Student: The target is the co-chaperonin GroES: MAIRFEPLHNMVLIQPQEKQDMSKGGIIIPDAAQEKSQEGLIVAVGPGRLDKDGKREVMSIKVGDKVLFPKFGGVELKSGGIEYIIMPESQIMAKIVG

The starting antibody Fv, numbered sequentially along each chain, is: VH: EVQLQQSGAELVKPGASVKLSCKASGYTLKNYVFYWVKQRPGQGPEWIGEIYLNDGETKFNEKFKSKATLTVDKSSSTAYIQLSSLTSEDSAVYYCSSDGWNLKSAQLENYWGQGTTLTVSS VL: DVVMTQTPKFLLVSAGDRVTITCKASQSVGSFLAWYQQKPGQSPKLLIYYASNRHTGVPDRFTGSGYGTDFTFTISAVQAEDLAVYFCQQNSPYPVTFGGGTKLEIK

Predicted structure:
Amino acid sequence: MAIRFEPLHNMVLIQPQEKQDMSKGGIIIPDAAQEKSQEGLIVAVGPGRLDKDGKREVMSIKVGDKVLFPKFGGVELKSGGIEYIIMPESQIMAKIVG
Amino acid sequence: EVQLQQSGAELVKPGASVKLSCKASGYTLKNYVFYWVKQRPGQGPEWIGEIYLNDGETKFNEKFKSKATLTVDKSSSTAYIQLSSLTSEDSAVYYCSSDGWNLKSAQLENYWGQGTTLTVSS
Amino acid sequence: DVVMTQTPKFLLVSAGDRVTITCKASQSVGSFLAWYQQKPGQSPKLLIYYASNRHTGVPDRFTGSGYGTDFTFTISAVQAEDLAVYFCQQNSPYPVTFGGGTKLEIK
Repeated sequence: MAIRFEPLHNMVLIQPQEKQDMSKGGIIIPDAAQEKSQEGLIVAVGPGRLDKDGKREVMSIKVGDKVLFPKFGGVELKSGGIEYIIMPESQIMAKIVG
Repeated sequence: EVQLQQSGAELVKPGASVKLSCKASGYTLKNYVFYWVKQRPGQGPEWIGEIYLNDGETKFNEKFKSKATLTVDKSSSTAYIQLSSLTSEDSAVYYCSSDGWNLKSAQLENYWGQGTTLTVSS
Repeated sequence: DVVMTQTPKFLLVSAGDRVTITCKASQSVGSFLAWYQQKPGQSPKLLIYYASNRHTGVPDRFTGSGYGTDFTFTISAVQAEDLAVYFCQQNSPYPVTFGGGTKLEIK
């Protein structure tokens, strides 16, 4: 309910997980990849990019998905002391399951 | 477990001010927002405003901007609402609520206090 | 301010019935819509957030759908404990606004 950024087009809004809150869900992340990638939670999803016919492309990412994304991808946003990252869905590397 | 404990019922005279509290206990999330809701009997809730625990940033319903002041004490995890220049229209149950994402569990956490009844009577 | 028009205001149903409640926003709120249950003498309880996501511990019989201005909340098979007032709430543009509520009674 405290989300103040509405993503447009194919953008997604991520609340990044702090380093010490590492995922326990079945994905093994090597130490070197941890320096280049980051885990986070999808807290808002855009309506989808408009195609040339004016129809919305379907978004594969949903609010509540845990995801792996590039550490230096996207644009950093801050509101109310909460940090967010906004980026295109296409920059999301994986959903973290389990 | 997280609980929001609100201060007790208040009976006050018109023109007075009152300060209501909402204390969070069992708090494990760093970035909670607290918000306040006014509810009169048989009516839908009215959002008064919100305040962030970490930096005290606030947003207000313009209807309540001159009526209510929101503050937070980070060290005690307590949010406050002060209501001024009270009239009978301010008689209601006042709820605090808090939410935030638990990033480990990927779950939205949402908690409500038990409500504080305010009666403004001459 | 975004006006949330909630219908119906009152429902009297039998256990096992399907219940449908709608909220219409006066302007688009995207997916920033929640549904709350308030049982008699209790504070509100979040059931659905982000239009369609069930909050933790909420039974599968409660569902939400919609986008933009038209939103639907459904109880697929009403149980006696579902006696409550139900509210929608938008939280995209400030100020946050609620629907007027739907009182659900079970005969």

Tutor: Every structure and binding effect we discuss is a computational prediction, not a measurement.

Student: What do H:N31W and H:W101I do? I mark the binder's heavy and light chains H: and L:, leaving target residues unprefixed.

Tutor: Predicted affinity decreases sharply. In the starting design, H:N31 in CDR-H1 rests against I82, and H:W101 in CDR-H3 covers L41, V43, V63 and G64. The variant has no reliable pose. Isoleucine may be too small for that hydrophobic patch, or tryptophan too bulky beside I82. The start remains the incumbent.

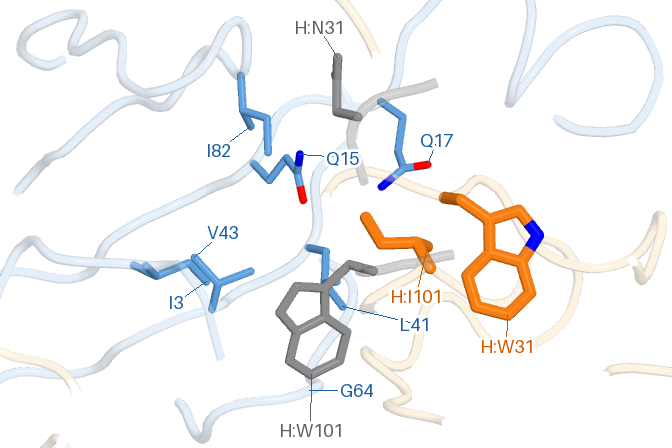
H:W101I and H:N31W near L41, V43 and I82, with old side chains gray, new ones orange and target residues blue. Each close-up shows one of several predicted models, with close polar atoms joined by dashes; only those that persist from model to model count as bonds in the text.

Student: What about H:N31P with H:D55N?

Tutor: The pair is predicted to impair binding. Proline loses the I82 contact, while position 55 in CDR-H2 stays at the fringe of G81. The salt bridge from H:K30 to E18 and backbone hydrogen bonds at G80 and K66 also disappear, perhaps because proline constrains the loop.

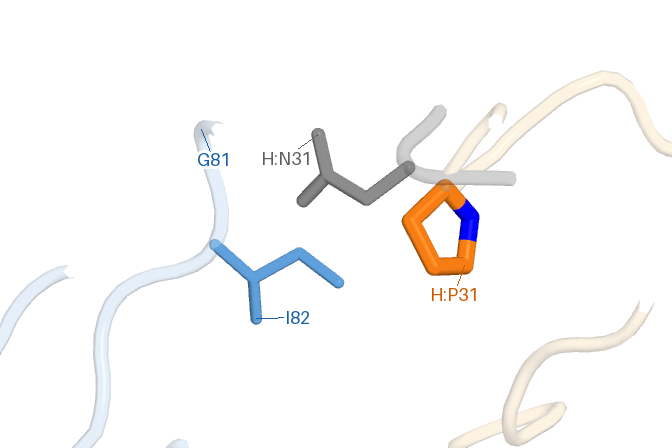
H:N31P beside G81 and I82.

Student: And H:A106S with L:N53R?

Tutor: This is expected to be a much weaker binder. H:A106 in CDR-H3 lies against K66, and L:N53 in CDR-L2 hydrogen-bonds to the V63 backbone. With a polar serine and a long, charged arginine there, no dependable pose emerges, so I cannot say which does the damage.

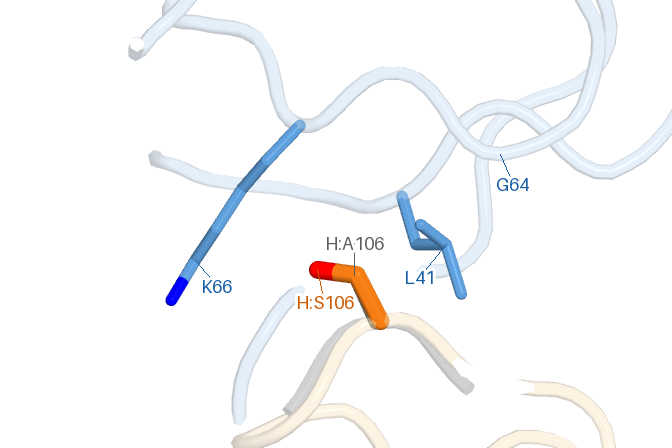
H:A106S with L41, G64 and K66.

Student: How do L:Y50F and L:N53M fare?

Tutor: They are expected to reduce affinity. L:Y50 in CDR-L2 touches A44 and V63 and hydrogen-bonds to the V45 backbone; phenylalanine, lacking the hydroxyl, meets I3 instead. Methionine only grazes V63, losing the hydrogen bond there. Removing both polar anchors plausibly lets the pose slip.

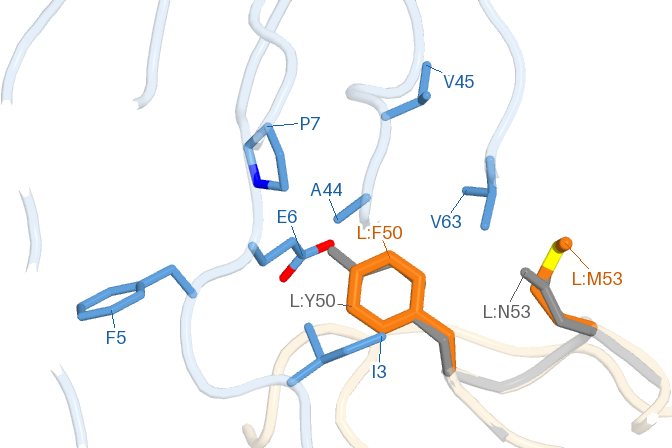
L:Y50F and L:N53M near I3, V45 and V63, with the old binder laid onto the new pose.

Student: What happens with H:D99E and L:S31Y?

Tutor: Predicted affinity increases. H:D99 in CDR-H3 hardly reaches the target's N-terminus, but glutamate, one carbon longer, packs against M1 and hydrogen-bonds to the backbone of M1 and A2. H:Y35 now bonds to both as well. In CDR-L1, tyrosine rests on P47, a good partner for an aromatic ring, where serine made no lasting contact. Either could help, and both enter the new incumbent.

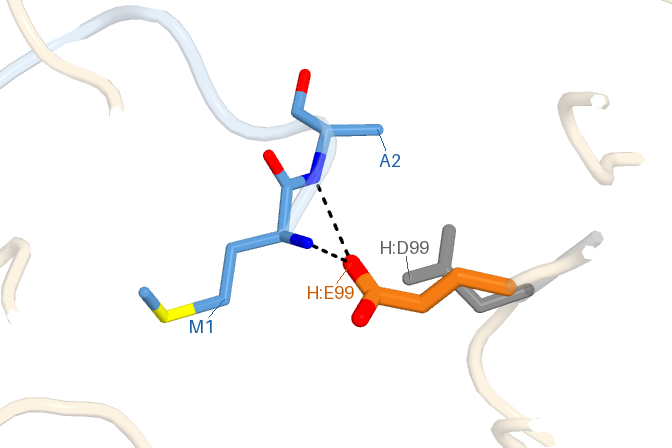
H:D99E beside M1 and A2.

Student: What does that design make of L:Y50R and L:N53Y?

Tutor: It is expected to become a weaker binder. Arginine trades the contacts with A44, V45 and V63 for a hydrogen bond to the V43 backbone, and L:F32 leaves I3. Tyrosine at 53 keeps the V63 bond and adds packing, so the losses around arginine seem the likelier cause.

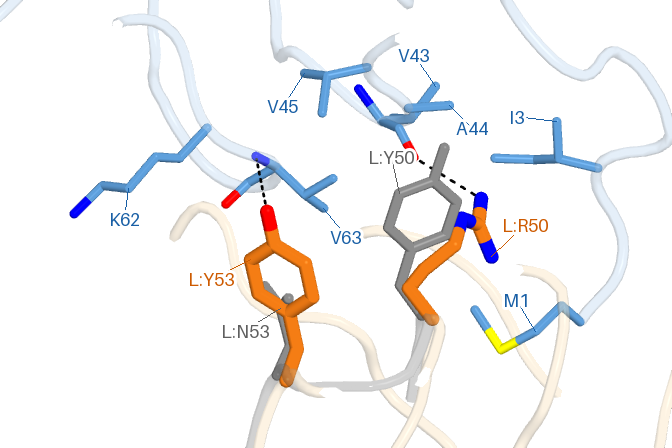
L:Y50R and L:N53Y near V43, V45 and V63.

Student: Suppose L:Y50R comes with L:S92Y instead?

Tutor: Predicted affinity is about unchanged. Arginine again bonds to V43, this time retaining A44. In CDR-L3, tyrosine packs against R4, where serine had no stable contact. Other contacts reshuffle, and gains may simply offset losses. The incumbent stays.

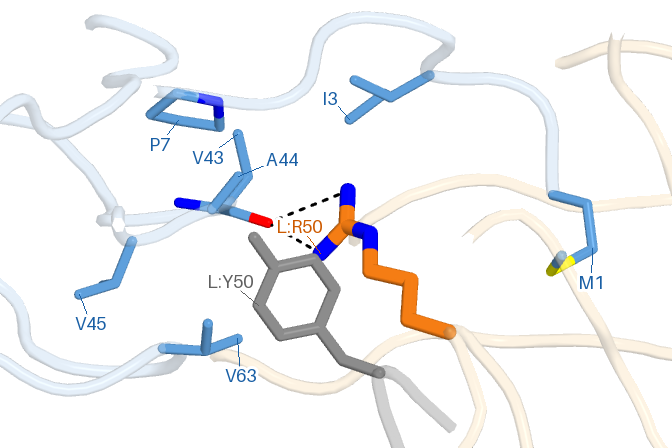
L:Y50R near V43, A44 and V45.

Student: What about H:N31W, H:A106Q and L:G30K together?

Tutor: They are predicted to impair binding severely. Yet each adds contacts: tryptophan packs against E18 and I82, glutamine reaches L41 and the G64 backbone, and lysine in CDR-L1 forms a salt bridge with E6. Meanwhile H:K104 loses its backbone bond to K66, and the light chain loses packing on I3 and A44. The larger side chains may disturb the existing fit.

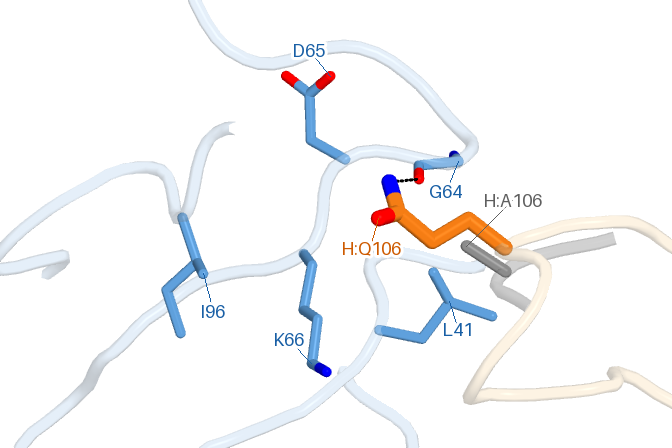
H:A106Q among L41, G64 and K66.

Student: And H:N102G, L:Y50L and L:Q89E?

Tutor: Predicted affinity decreases greatly. Leucine gives up tyrosine's packing and V45 bond, merely brushing M1 and V43. Position 102 in CDR-H3 and position 89 in CDR-L3 stay marginal, near L41 and M1 respectively. Heavy-chain bonds to A2 and G81 also vanish. Leucine is the visible local loss, though glycine's flexibility or the new charge could matter too.

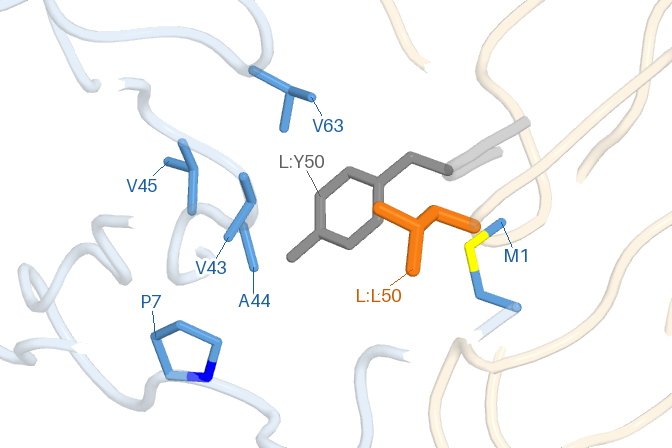
L:Y50L near M1, V43 and V45.

Student: What comes of H:L103I with L:L33W?

Tutor: The pair is predicted to leave binding much as it is. Isoleucine in CDR-H3 keeps leucine's contacts with Q15 and L41 and adds Q17, suggesting that either aliphatic shape suits this spot. Position 33 in CDR-L1 goes from no regular contact to just grazing M1. Neither replacement is kept.

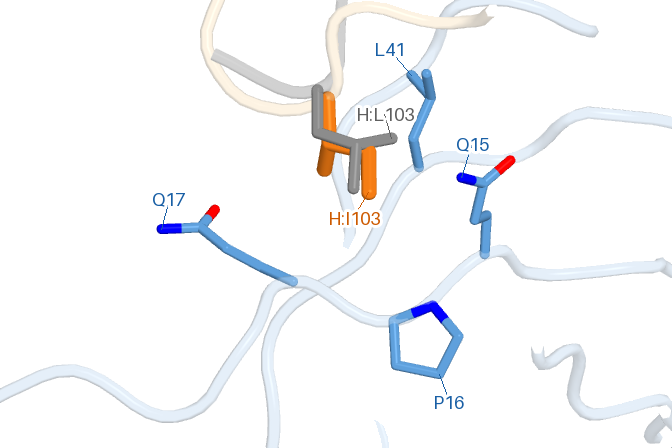
H:L103I beside Q15, Q17 and L41.

Student: How about H:D55Y and H:W101K?

Tutor: The result is expected to be a far weaker binder, and it has no trustworthy pose. In the incumbent, H:D55 touches G80 and bonds to the G81 backbone, while H:W101 covers L41, V43 and V63. Lysine would put a charge on that hydrophobic patch. Both variants lacking this tryptophan lose their pose, which suggests it matters, though neither changes it alone.

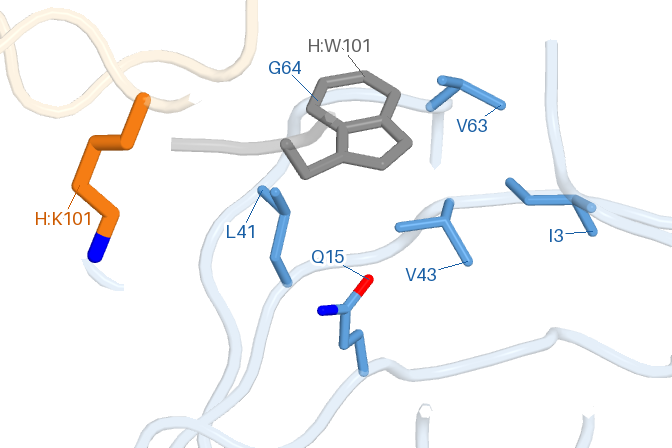
H:W101K near L41, V43 and V63, with the variant laid onto the earlier design's pose.

Student: What do H:L53Y and L:N53Y do?

Tutor: They are expected to enhance affinity. The light-chain tyrosine preserves asparagine's bond to the V63 backbone and adds packing against K62 and V63. The heavy-chain tyrosine in CDR-H2, like the leucine before it, makes no persistent contact, but neighbouring H:N54 now touches and hydrogen-bonds to G81, so it may act indirectly. Both join the incumbent.

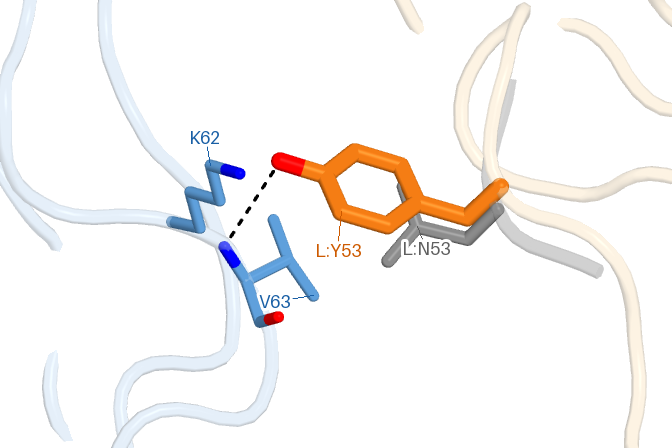
L:N53Y beside K62 and V63.

Student: And H:D55E with L:Y50G?

Tutor: These are expected to reduce affinity substantially. Glutamate gains a salt bridge to K78 but loses aspartate's bond to G81, and H:N54 and H:E57 lose contacts on the same loop. Glycine gives up all of tyrosine's contacts. The salt bridge apparently cannot repay losses at both sites.

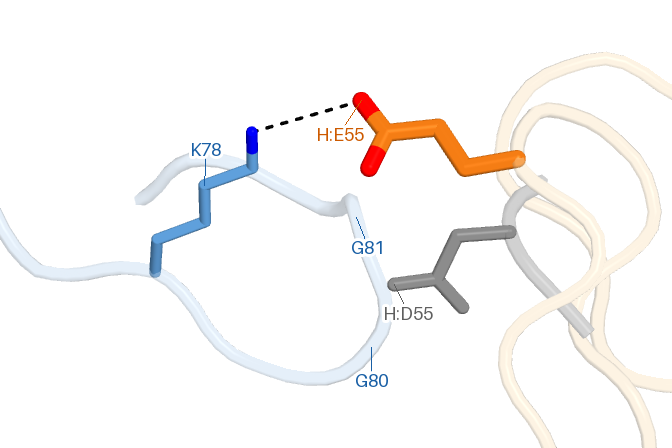
H:D55E near K78, G80 and G81.

Student: What is the effect of H:N31S and H:Y52L?

Tutor: A large decrease in predicted affinity. Serine still touches I82. In CDR-H2, however, tyrosine spanned G80 and I82 and bonded to the A2 backbone, whereas leucine reaches only G80 and G81. H:N54 and H:D55 lose their G81 bonds too, so I suspect the ring helps seat this loop.

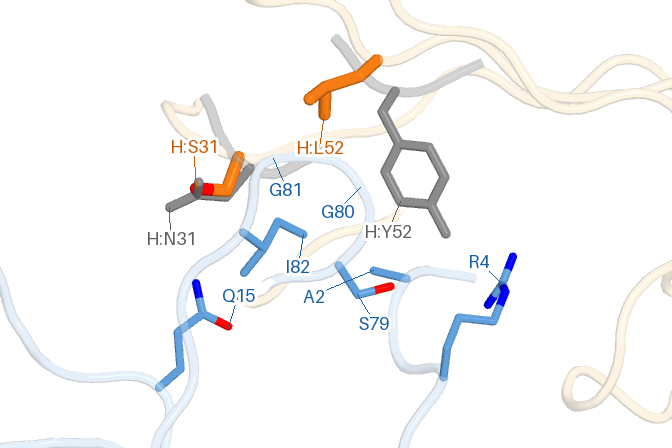
H:Y52L and H:N31S near A2, G80, G81 and I82.

Student: What about H:E57Q, L:Y50E and L:S92N?

Tutor: This combination is predicted to improve binding. L:N92 hydrogen-bonds to E6, where serine only skimmed R4, and L:F32 gains A44. Yet glutamine in CDR-H2 keeps its G80 packing without the hydrogen bond, and L:E50 retains only V63. L:Y53 also leaves K62, and L:N91 loses its M1 bond. The contacts do not fully explain the gain. All three replacements pass into the incumbent.

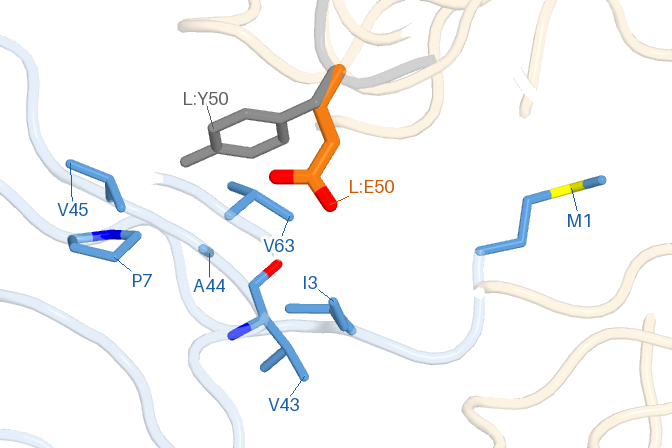
L:Y50E near A44, V45 and V63.

Student: How do H:N31V and L:Y31R turn out?

Tutor: They are expected to make a much weaker binder, with no convincing pose. Arginine removes the ring lying on P47, and valine puts a branched, nonpolar side chain beside I82. Either could be responsible.

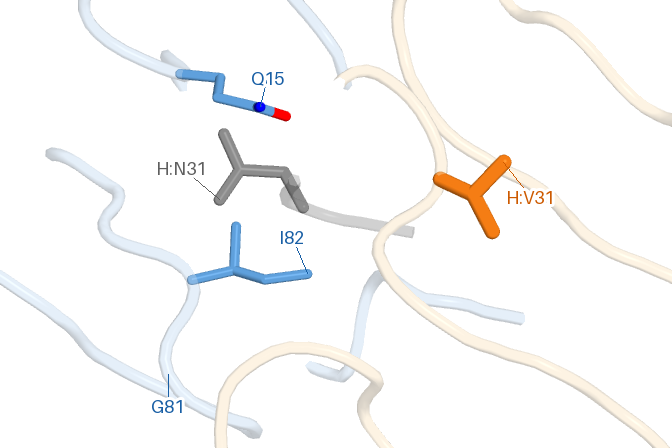
H:N31V near G81 and I82, with the variant laid onto the earlier design's pose.

Student: And L:E50Y, L:Y53N and L:N92S, which restore starting residues?

Tutor: Predicted affinity decreases. Tyrosine at 50 recovers A44 and the V45 bond and touches M1. But asparagine at 53 keeps only the hydrogen bond to V63, serine loses E6, and L:F32 leaves A44. This supports the incumbent's three residues as a set, without separating their contributions.

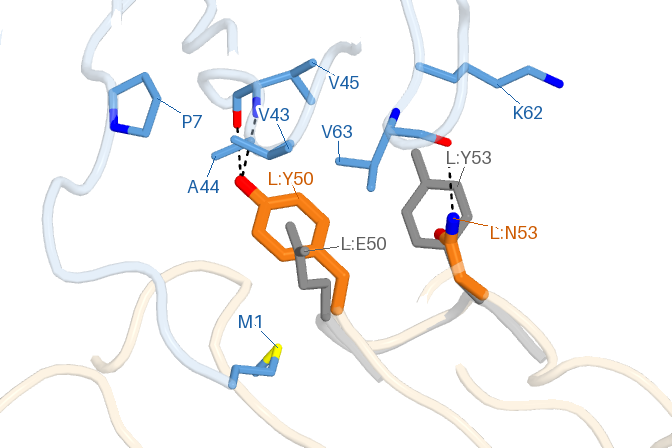
L:E50Y and L:Y53N near A44, V45 and V63.

Student: Which design is best overall?

Tutor: The incumbent carrying H:L53Y, H:E57Q, H:D99E, L:S31Y, L:Y50E, L:N53Y and L:S92N. It is expected to be a much stronger binder than the start, with a confidently modelled interface: VH: EVQLQQSGAELVKPGASVKLSCKASGYTLKNYVFYWVKQRPGQGPEWIGEIYYNDGQTKFNEKFKSKATLTVDKSSSTAYIQLSSLTSEDSAVYYCSSEGWNLKSAQLENYWGQGTTLTVSS VL: DVVMTQTPKFLLVSAGDRVTITCKASQSVGYFLAWYQQKPGQSPKLLIYEASYRHTGVPDRFTGSGYGTDFTFTISAVQAEDLAVYFCQQNNPYPVTFGGGTKLEIK

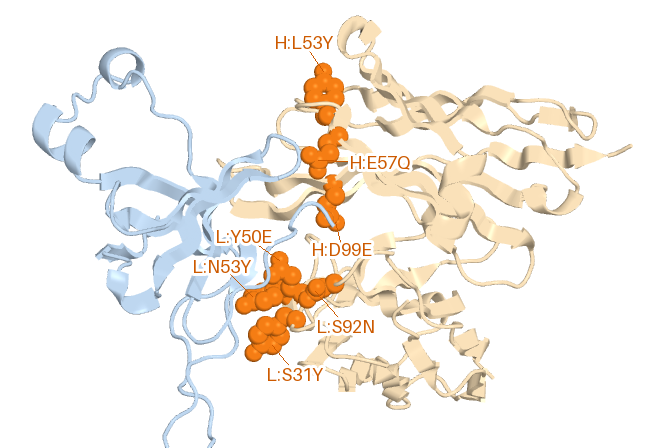
The final complex, with the target pale blue, the binder pale orange and side chains that differ from the start as orange spheres.

Student: So what does this target want from a binder?

Tutor: The predictions favor hydrophobic cover combined with hydrogen bonds to exposed backbone. In CDR-H3, that means tryptophan at H:101 over L41, V43 and V63, leucine or isoleucine at H:103, and alanine at H:106 against K66. At the N-terminus, they favor the reach of H:E99, supported by H:Y35. Around G80, G81 and I82, they favor aromatic H:Y52 with the short, polar H:N31, H:N54 and H:D55.

On the light chain, they favor tyrosines at L:31 on P47 and L:53 on V63, and asparagine at L:92 bonding to E6. L:50 depends on context: tyrosine and glutamate both appear in improved designs, while phenylalanine, leucine and glycine appear only in ones predicted to bind more weakly.

They argue against replacing H:W101, H:Y52 or H:N31, and against gaining a salt bridge at the cost of established packing and backbone bonds. Since every step combines replacements, these preferences for individual positions remain inferences.